# Side-chain swaps in a minibinder against Aureimonas omp10

The starting design was a 63-residue, three-helix minibinder that lay across several strands and loops of its target, the outer membrane lipoprotein omp10 from Aureimonas. All complexes here were modelled, and the binding outcomes are predictions drawn from them, not measurements.

Target sequence: MRPALVLASLVGAASALSGCQLEPQRQIALAPPQAVIEGQWNSVGGPVAYISSFSAGRFTSKTADGARVLADGSYTKTSPTQVAIIFTSTTRNTRESVNCNLMSAERLACVNSAGARFELARRAGV

Starting binder: MTPEQEELFRLYMQDFFVANGASPRMVEAYERFKERAARTPYKSTEEIKAAAEEYIEELRRAQ

Predicted complex (target, then binder):
């Protein structure tokens, strides 16, 4: 019975920077392939699973069935392996800040502004 | 609790875990909070929110 809150999908004027940072026009074939943050990531541990997504500068987290949005915000790549995330926790309406580091192609290690640490695991093929 | 109340409580706690993760101590505390909440006859969504915020404060101290 809650009114469907249509999240304004226009937040993030889509500078669709699709693939610009992955341009192979340079001879960077000497560098090994770098893991890409974009994609979907499962929660690791915890009593209730959630899925976090990174796409086109937008960060979201949803319940595992995808029915409810838990977090909505943005991210900025601060290095090839690091991302800074700022989001609003939608049920509690709190602003949060998290920094994550790619430990591998399949694992993010994150820490929030209070020093709490957690990990995310990449979802295959999504 | 009704199924609707259980979902609301879970979503509130889940928002916290998205931002903070869930250490083993937090998981243990959450299970205790969940059992306590299940026995509580909440009368409104405001009561559920208030209870969840109290549990969140306990989780922050347990970090």
């Amino acid at each position: 019975m809650r009114p469907a809150l249509v999240l304004a999908s226009l937040v993030g004027a889509a500078s669709a920077l699709s693939g610009c940072q992955l341009e192979p026009q340079r001879q960077i074939a000497l560098a090994p392939p770098q893991a890409v943050i974009e994609g979907q990531w499962n929660s690791v541990g915890g009593p209730v699973a959630y899925i976090s997504s990174f796409s086109a500068g937008r960060f979201t987290s949803k319940t595992a069935d995808g029915a409810r949005v838990l977090a909505d915000g943005s991210y900025t790549k601060t290095s090839p392996t690091q991302v800074a995330i700022i989001f609003t926790s939608t049920t509690r309406n709190t602003r949060e800040s998290v920094n994550c580091n790619l430990m591998s192609a399949e694992r993010l290690a994150c820490v929030n502004s209070a020093g709490a640490r957690f990990e995310l695991a990449r979802r295959a093929g999504v | 609790m009704t199924p609707e109340q259980e979902e609301l409580f879970r979503l509130y706690m889940q928002d916290f875990f998205v931002a903070n993760g869930a250490s083993p101590r937090m998981v243990e505390a959450y299970e205790r909070f969940k059992e306590r909440a299940a026995r509580t006859p909440y009368k409104s969504t405001e009561e559920i929110k208030a209870a969840a915020e109290e549990y969140i404060e306990e989780l922050r101290r347990a970090q």

Helix 1 made most of the contacts, setting V18 and A19 against the target's strands and D15 against the target's T90–R92 loop. Helix 2 rested on target G46 and P47, and helix 3 reached target R92. Residues belong to the binder unless marked as the target's. Each design was built on the current lead, the best one up to that point.

## 1. Q14A+D15E+E31Y

Q14 lay against target V48 and L70 and hydrogen-bonded to the backbone of target A49. D15 hydrogen-bonded along target S89–R92, and E31 grazed target P47. Of the starting design and this variant, the better predicted binder was the variant, which became the current lead.

A14 kept the packing without the hydrogen bond. E15 still bonded to the target's T90–R92 backbone, Y31 settled on target P47, and V27 eased off target G46. An aromatic ring against proline may have helped, but no swap was tested alone.

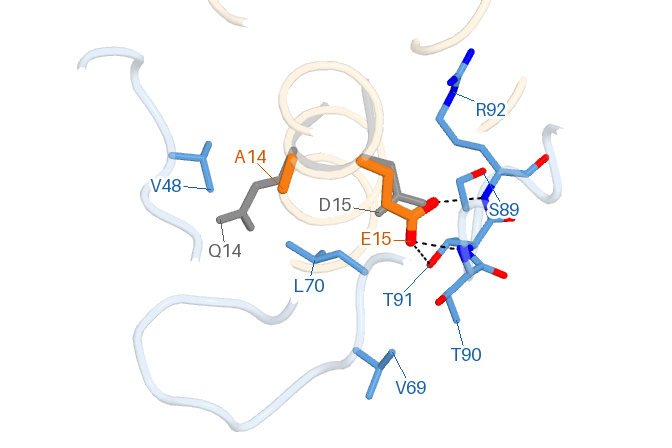
D15E and Q14A near target V48, L70 and S89–R92, with old side chains in gray, new ones in orange and target residues in blue. Dashes in these pictures mark polar contacts in a single prediction; some don't hold up in repeat predictions, and the text doesn't count them.

## 2. F16Y+V27T

F16 only brushed target R92, as V27 did target G46 and P47. On a quick pass, the pair seemed neutral for predicted binding, and the current lead stayed.

Y16 remained peripheral, while T27 pressed on target G46 and P47 and Y30 reached target V48. The added contact brought no evident benefit.

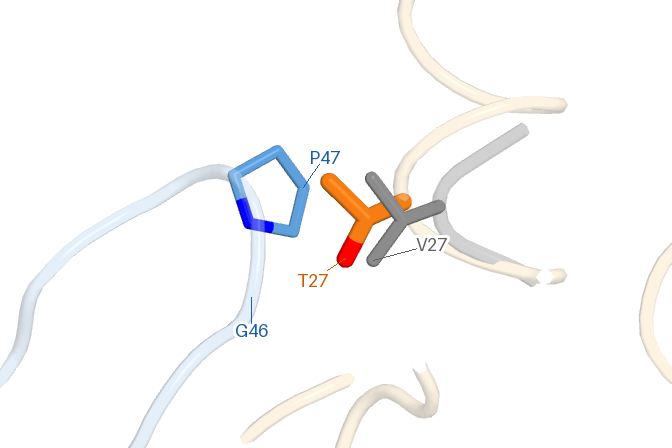
V27T beside target G46 and P47.

## 3. A19N+E53Y

A19 sat against target F87 and E96, its backbone bonded to target N112. E53 formed a salt bridge with target R92. Once swapped, the binder was predicted to grip more loosely than the current lead, and was set aside.

N19 hydrogen-bonded to target Y50, S52 and S61 instead, and R10, Y12 and A14 lost contacts. Y53 traded the salt bridge for packing and a bond to the backbone of target T91. The larger residue at 19 may have displaced helix 1, though the lost charge pair could also have mattered.

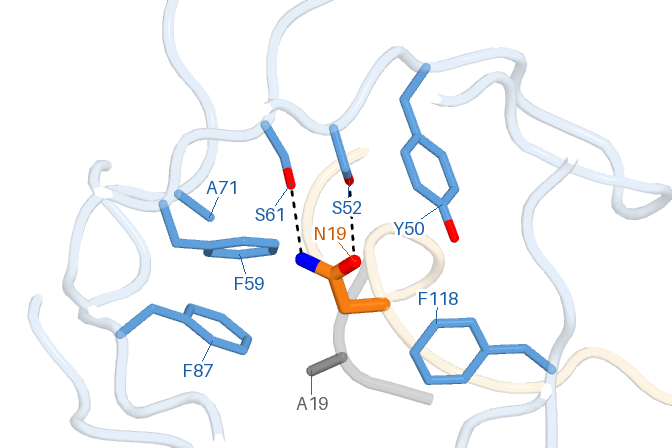
A19N among target Y50, S52, F59, S61, F87 and F118.

## 4. R10E+V27T

R10 leaned on target V48, and V27 skimmed target G46 and P47. With these swaps, binding was expected to be better, and the design became the current lead.

E10 had no lasting target contact, T27 rested on target P47, and both F17 and Y30 gained target V48. Removing the arginine perhaps let these rings close in. V27T had brought no gain in design 2, which points tentatively to R10E or the combination.

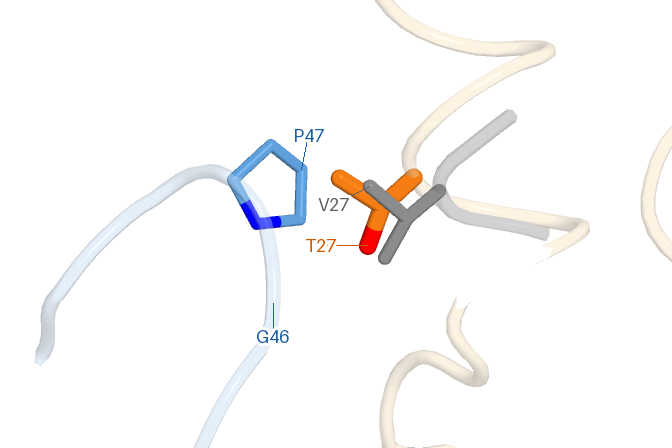
V27T next to target G46 and P47.

## 5. L11D+Y30E

L11 lay along target R68, and Y30 covered target P47 and V48. The bottom line was far poorer predicted binding, so neither swap was kept.

D11 formed a salt bridge with target R68, E30 touched only target P47, and Y31 lost that proline. The new charge pair apparently could not make up for the nonpolar surface removed.

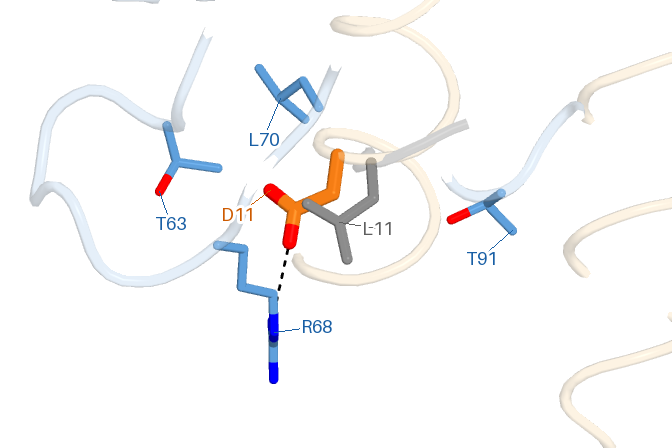
L11D with target T63, R68, L70 and T91.

## 6. L11K+Y31F

L11 contacted target R68, while Y31 sat on target P47. Between the current lead and this variant, the lead was by far the better predicted binder and was retained.

The variant could not be placed reliably, so its contacts are unknown. Lysine beside target R68 would plausibly be repelled, a more drastic change than losing a tyrosine hydroxyl.

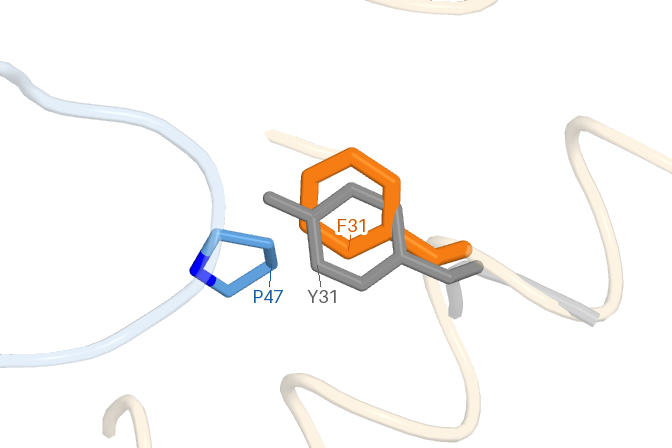
Y31F by target P47, with the variant laid onto the earlier design's pose.

## 7. F16I+A19D+T27V

F16 grazed target R92, A19 met target F87 and E96, and T27 touched target P47. At a glance, the trio seemed to hurt predicted binding, and it was dropped.

I16 took up contact with target R92 as I56 lost it, and V27 stayed on the proline. D19 gained a salt bridge to target R92 but sat near the negative target E96. That repulsion may have contributed, and together with design 3 the result suggests that position 19 suits a small, nonpolar residue.

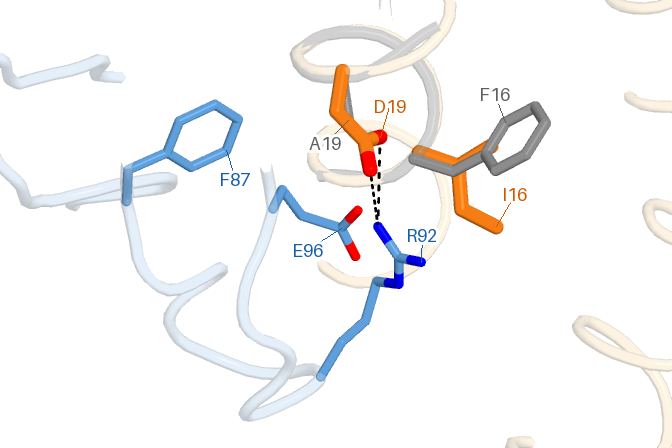
A19D and F16I near target F87, R92 and E96.

## 8. L11E+A14L+I56A

L11 rested on target R68, A14 on target V48 and L70, and I56 on target R92. Once these swaps were made, the modelled grip was much looser than the current lead's, and they were discarded.

E11 paired with target R68 and hydrogen-bonded to target T91, and Y31 bonded to the backbone of target P47. L14 kept alanine's partners, but F17 lost target V48 and A56 fell out of contact. As in design 5, added polar bonds seemed a poor trade for hydrophobic packing.

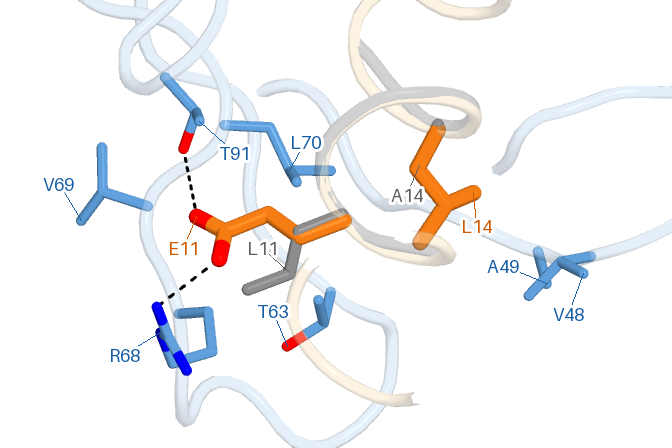
L11E and A14L with target V48, R68, L70 and T91.

## 9. Y42F+T45D

Neither Y42, in a loop, nor T45, in helix 3, had a steady hold on the target. With both swapped, binding was predicted to be better, making this the current lead.

F42 and D45 also stayed off the target, so contacts do not explain the gain. Aspartate near the start of a helix can stabilize it, which is one possibility.

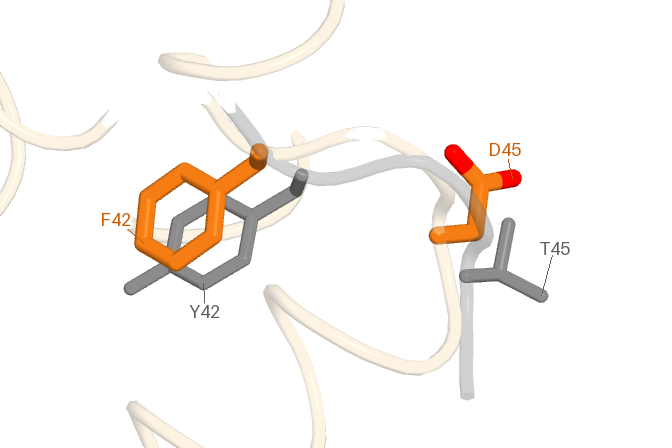
Y42F and T45D, with no target residue close enough to draw.

## 10. N20Y+I56A

N20 hydrogen-bonded to target N112, and I56 lay against target R92. The computed bottom line was much poorer binding, and the current lead stood.

Y20 spread over target N112, A114 and A116 without the hydrogen bond, while A56 scarcely reached target R92. Either loss could be responsible. Both designs containing I56A fared very badly, though neither isolated it.

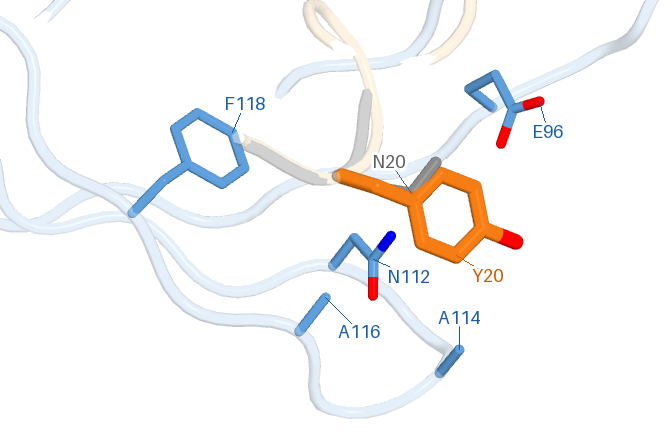
N20Y beside target N112, A114 and A116.

## 11. F16Y+P41D+E54R

F16 skimmed target R92, while loop residue P41 and E54 in helix 3 lay off the interface. Of the current lead and the variant, neither was the better predicted binder, so the lead remained.

Y16 still only grazed the arginine, and the new charges found no target partner, consistent with the unchanged result.

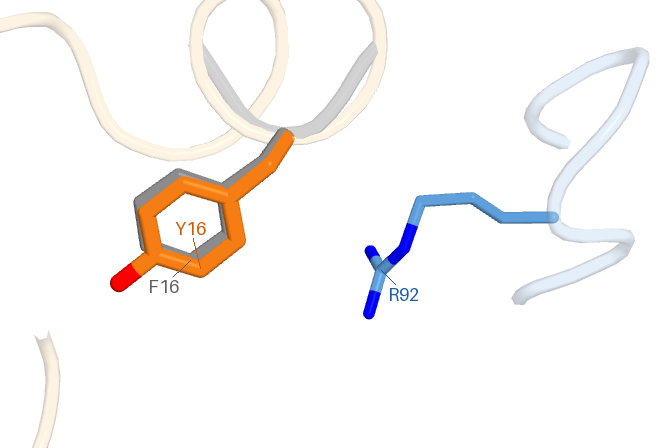
F16Y beside target R92.

## 12. E4K+F16Y

E4, early in helix 1, had no regular target contact, and F16 brushed target R92. A quick look at the prediction suggested that the pair hurt binding, and it was not kept.

Contacts at both positions were unchanged and offer no explanation. Since F16Y had appeared in two neutral designs, suspicion falls on E4K, perhaps because positive charge is unfavorable at a helix's start.

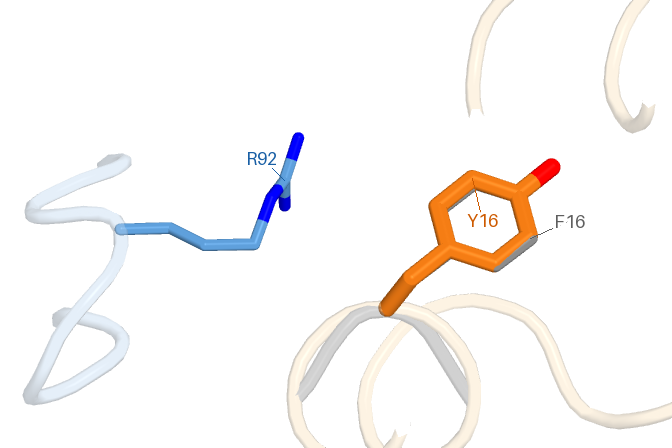
F16Y and nearby target R92.

## 13. F16Y+R32E+I48L

F16 lay at the edge of target R92, while R32 in helix 2 and I48 in helix 3 had no stable target partners. With the swaps in place, the binder was expected to hold more loosely than the current lead, which stayed.

Y16 now pressed on target R92, and E32 and L48 remained off the interface. These contacts do not account for the decline, which may have arisen within the binder's fold.

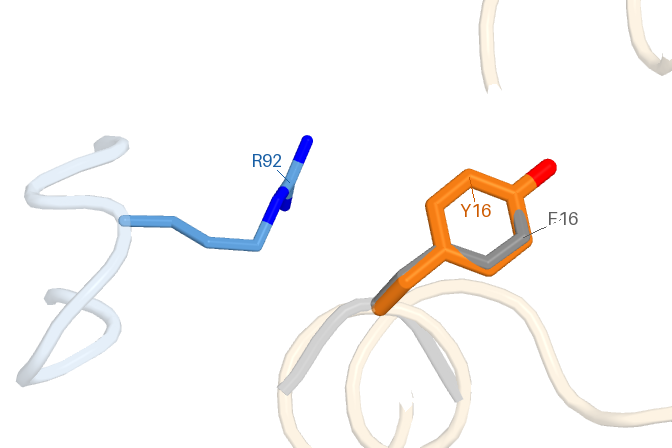
F16Y shown with target R92.

## 14. Y12R+E53R

Y12 lay over target T91 and R92, and E53 was salt-bridged to that same arginine. With both replaced, binding was predicted to be far poorer, and the design was abandoned.

R12 kept the packing and bonded to the backbone of target T91, and F16 gained target R92, but R53 lost contact. Removing a salt bridge while adding positive charge around target R92 was the likely cost.

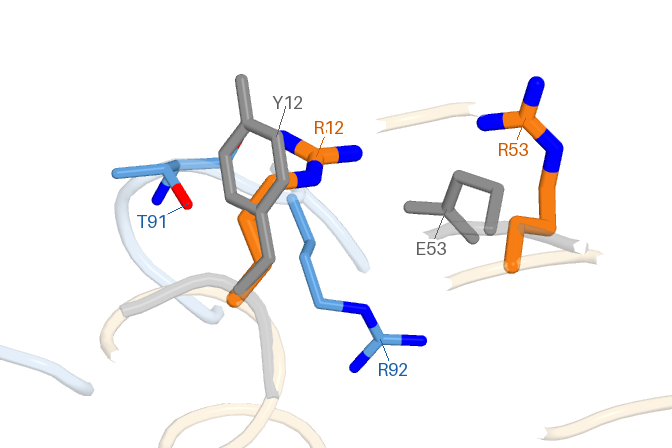
Y12R and E53R near target T91 and R92.

## 15. S23N+E47A+A51V

S23, in a loop, and E47 and A51, in helix 3, made no persistent target contact. The bottom line was improved predicted binding, and this design became the current lead.

The replacements did not engage the target either, leaving the gain unexplained by contacts. A subtle effect on the helical bundle is conceivable.

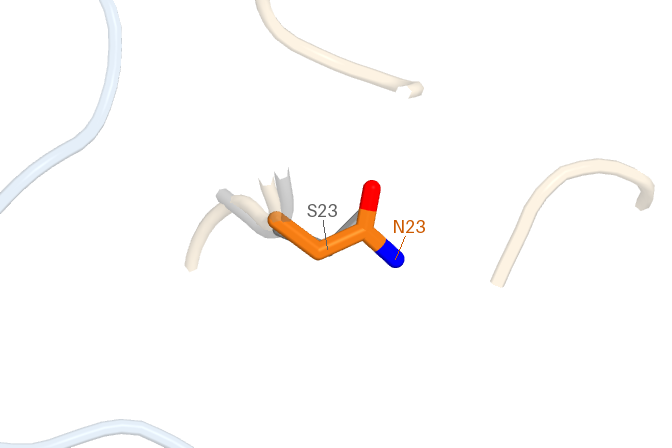
S23N, with no target residue near enough to show.

## 16. Y31F+E54K+R60K

Y31 sat on target P47, E54 was off the interface, and R60 lay near the like-charged target R92. Neither the variant nor the current lead came out as the better predicted binder, so the lead was kept.

F31 held the proline contact, suggesting that the ring matters more than the hydroxyl and that L11K was the main problem in design 6. K54 and K60 had no steady contacts, and easing the like-charge approach gave no net gain.

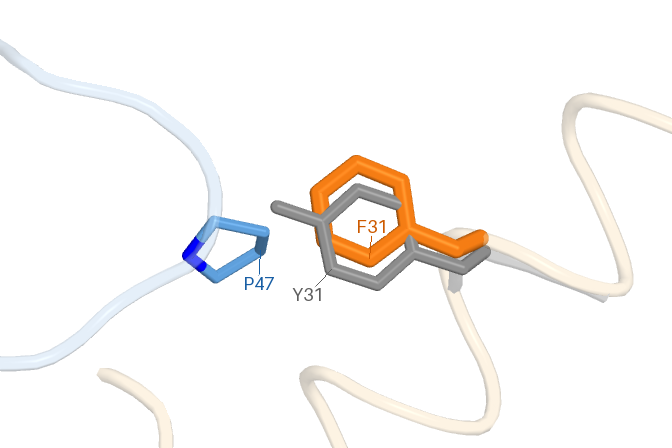
Y31F against target P47.

## 17. E15A+A22S

E15 lay against target L70 and S89–R92, hydrogen-bonding to target T91 and the backbone of target R92. Loop residue A22 grazed target G46 and P47. On a quick pass, the pair seemed to weaken modelled binding, and it was dropped.

A15 touched only target R92 and made none of those bonds, while S22 remained marginal. Losing the carboxylate's hold on the loop was the probable cause.

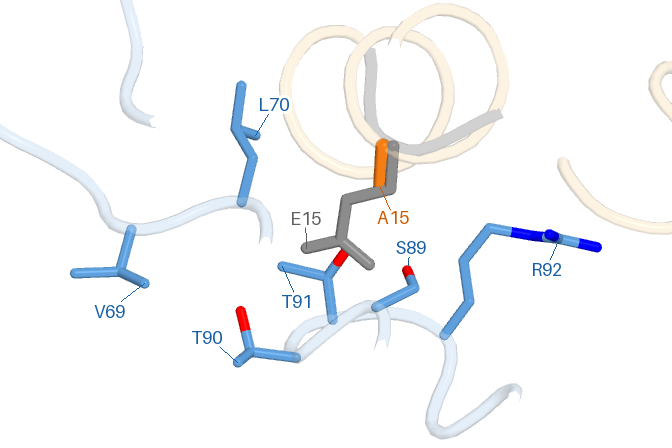
E15A with target V69, L70 and S89–R92.

## 18. E15Y+F16Y+V18Y

E15 bonded to target T91 and R92, F16 brushed target R92, and V18 nestled among target Y50, S61, L70 and F87. Once all three were tyrosines, the predicted grip was far looser than that of the current lead, which was retained.

No dependable binding arrangement emerged. Tyrosine may have been too bulky for the valine's site, and a poor substitute for the carboxylate at 15.

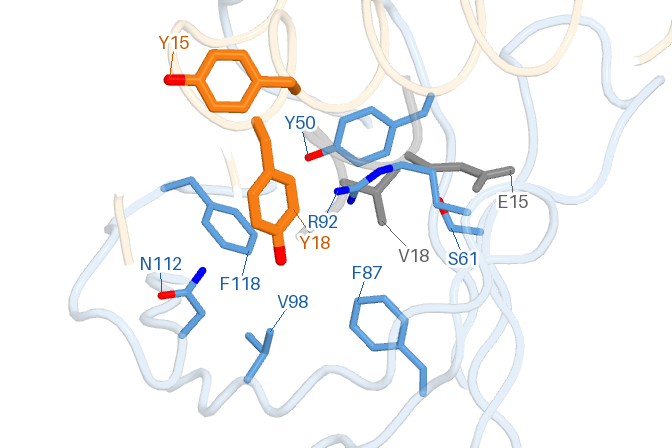
V18Y and E15Y near target Y50, S61, F87 and R92, with the variant laid onto the earlier design's pose.

## 19. F17L+A22L

F17 covered target P47 and V48, and A22 lightly met target G46 and P47. With two leucines there, binding was expected to be much poorer, and neither was adopted.

The modelled placement was too uncertain to give contacts. Loss of the flat ring against proline, or crowding at 22, could have been responsible.

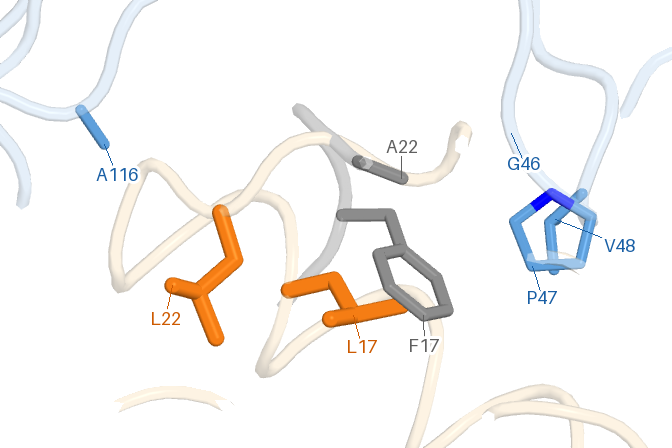
F17L and A22L near target G46, P47, V48 and A116, with the variant overlaid on the earlier design's pose.

## The final design and what the target wants

Design 15 was the best overall, with far better predicted binding than the start and a confidently modelled interface. It carried R10E+A14 from Q14A, together with D15E+S23N+V27T+E31Y+Y42F+T45D+E47A+A51V.

Final binder: MTPEQEELFELYMAEFFVANGANPRMTEAYYRFKERAARTPFKSDEAIKAVAEEYIEELRRAQ

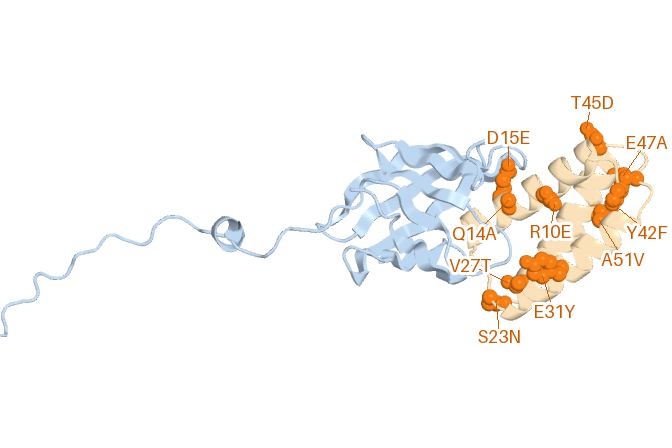
The whole final complex, with the target in pale blue, the binder in pale orange and side chains that differ from the start as orange spheres.

Swaps always came in groups, so preferences at single positions are inferences. On helix 1, which carried the interface, the predictions favored leucine at 11 against target R68 and a carboxylate at 15 for the target's T90–R92 loop. They favored compact nonpolar residues at 14, 18 and 19 over target V48, L70 and F87, and asparagine at 20 to bond with target N112.

On either flank, they favored aromatic rings at 17, 30 and 31 around target P47, and Y12, I56 and the acidic E53 around target R92. Some swaps away from the interface also helped, for reasons the contacts did not reveal.

The predictions argued against either charge at 11, larger side chains at 14 and 18–20, trimming E15 or I56, and extra positive charge near target R92. New salt bridges did not rescue the designs that gave up hydrophobic packing.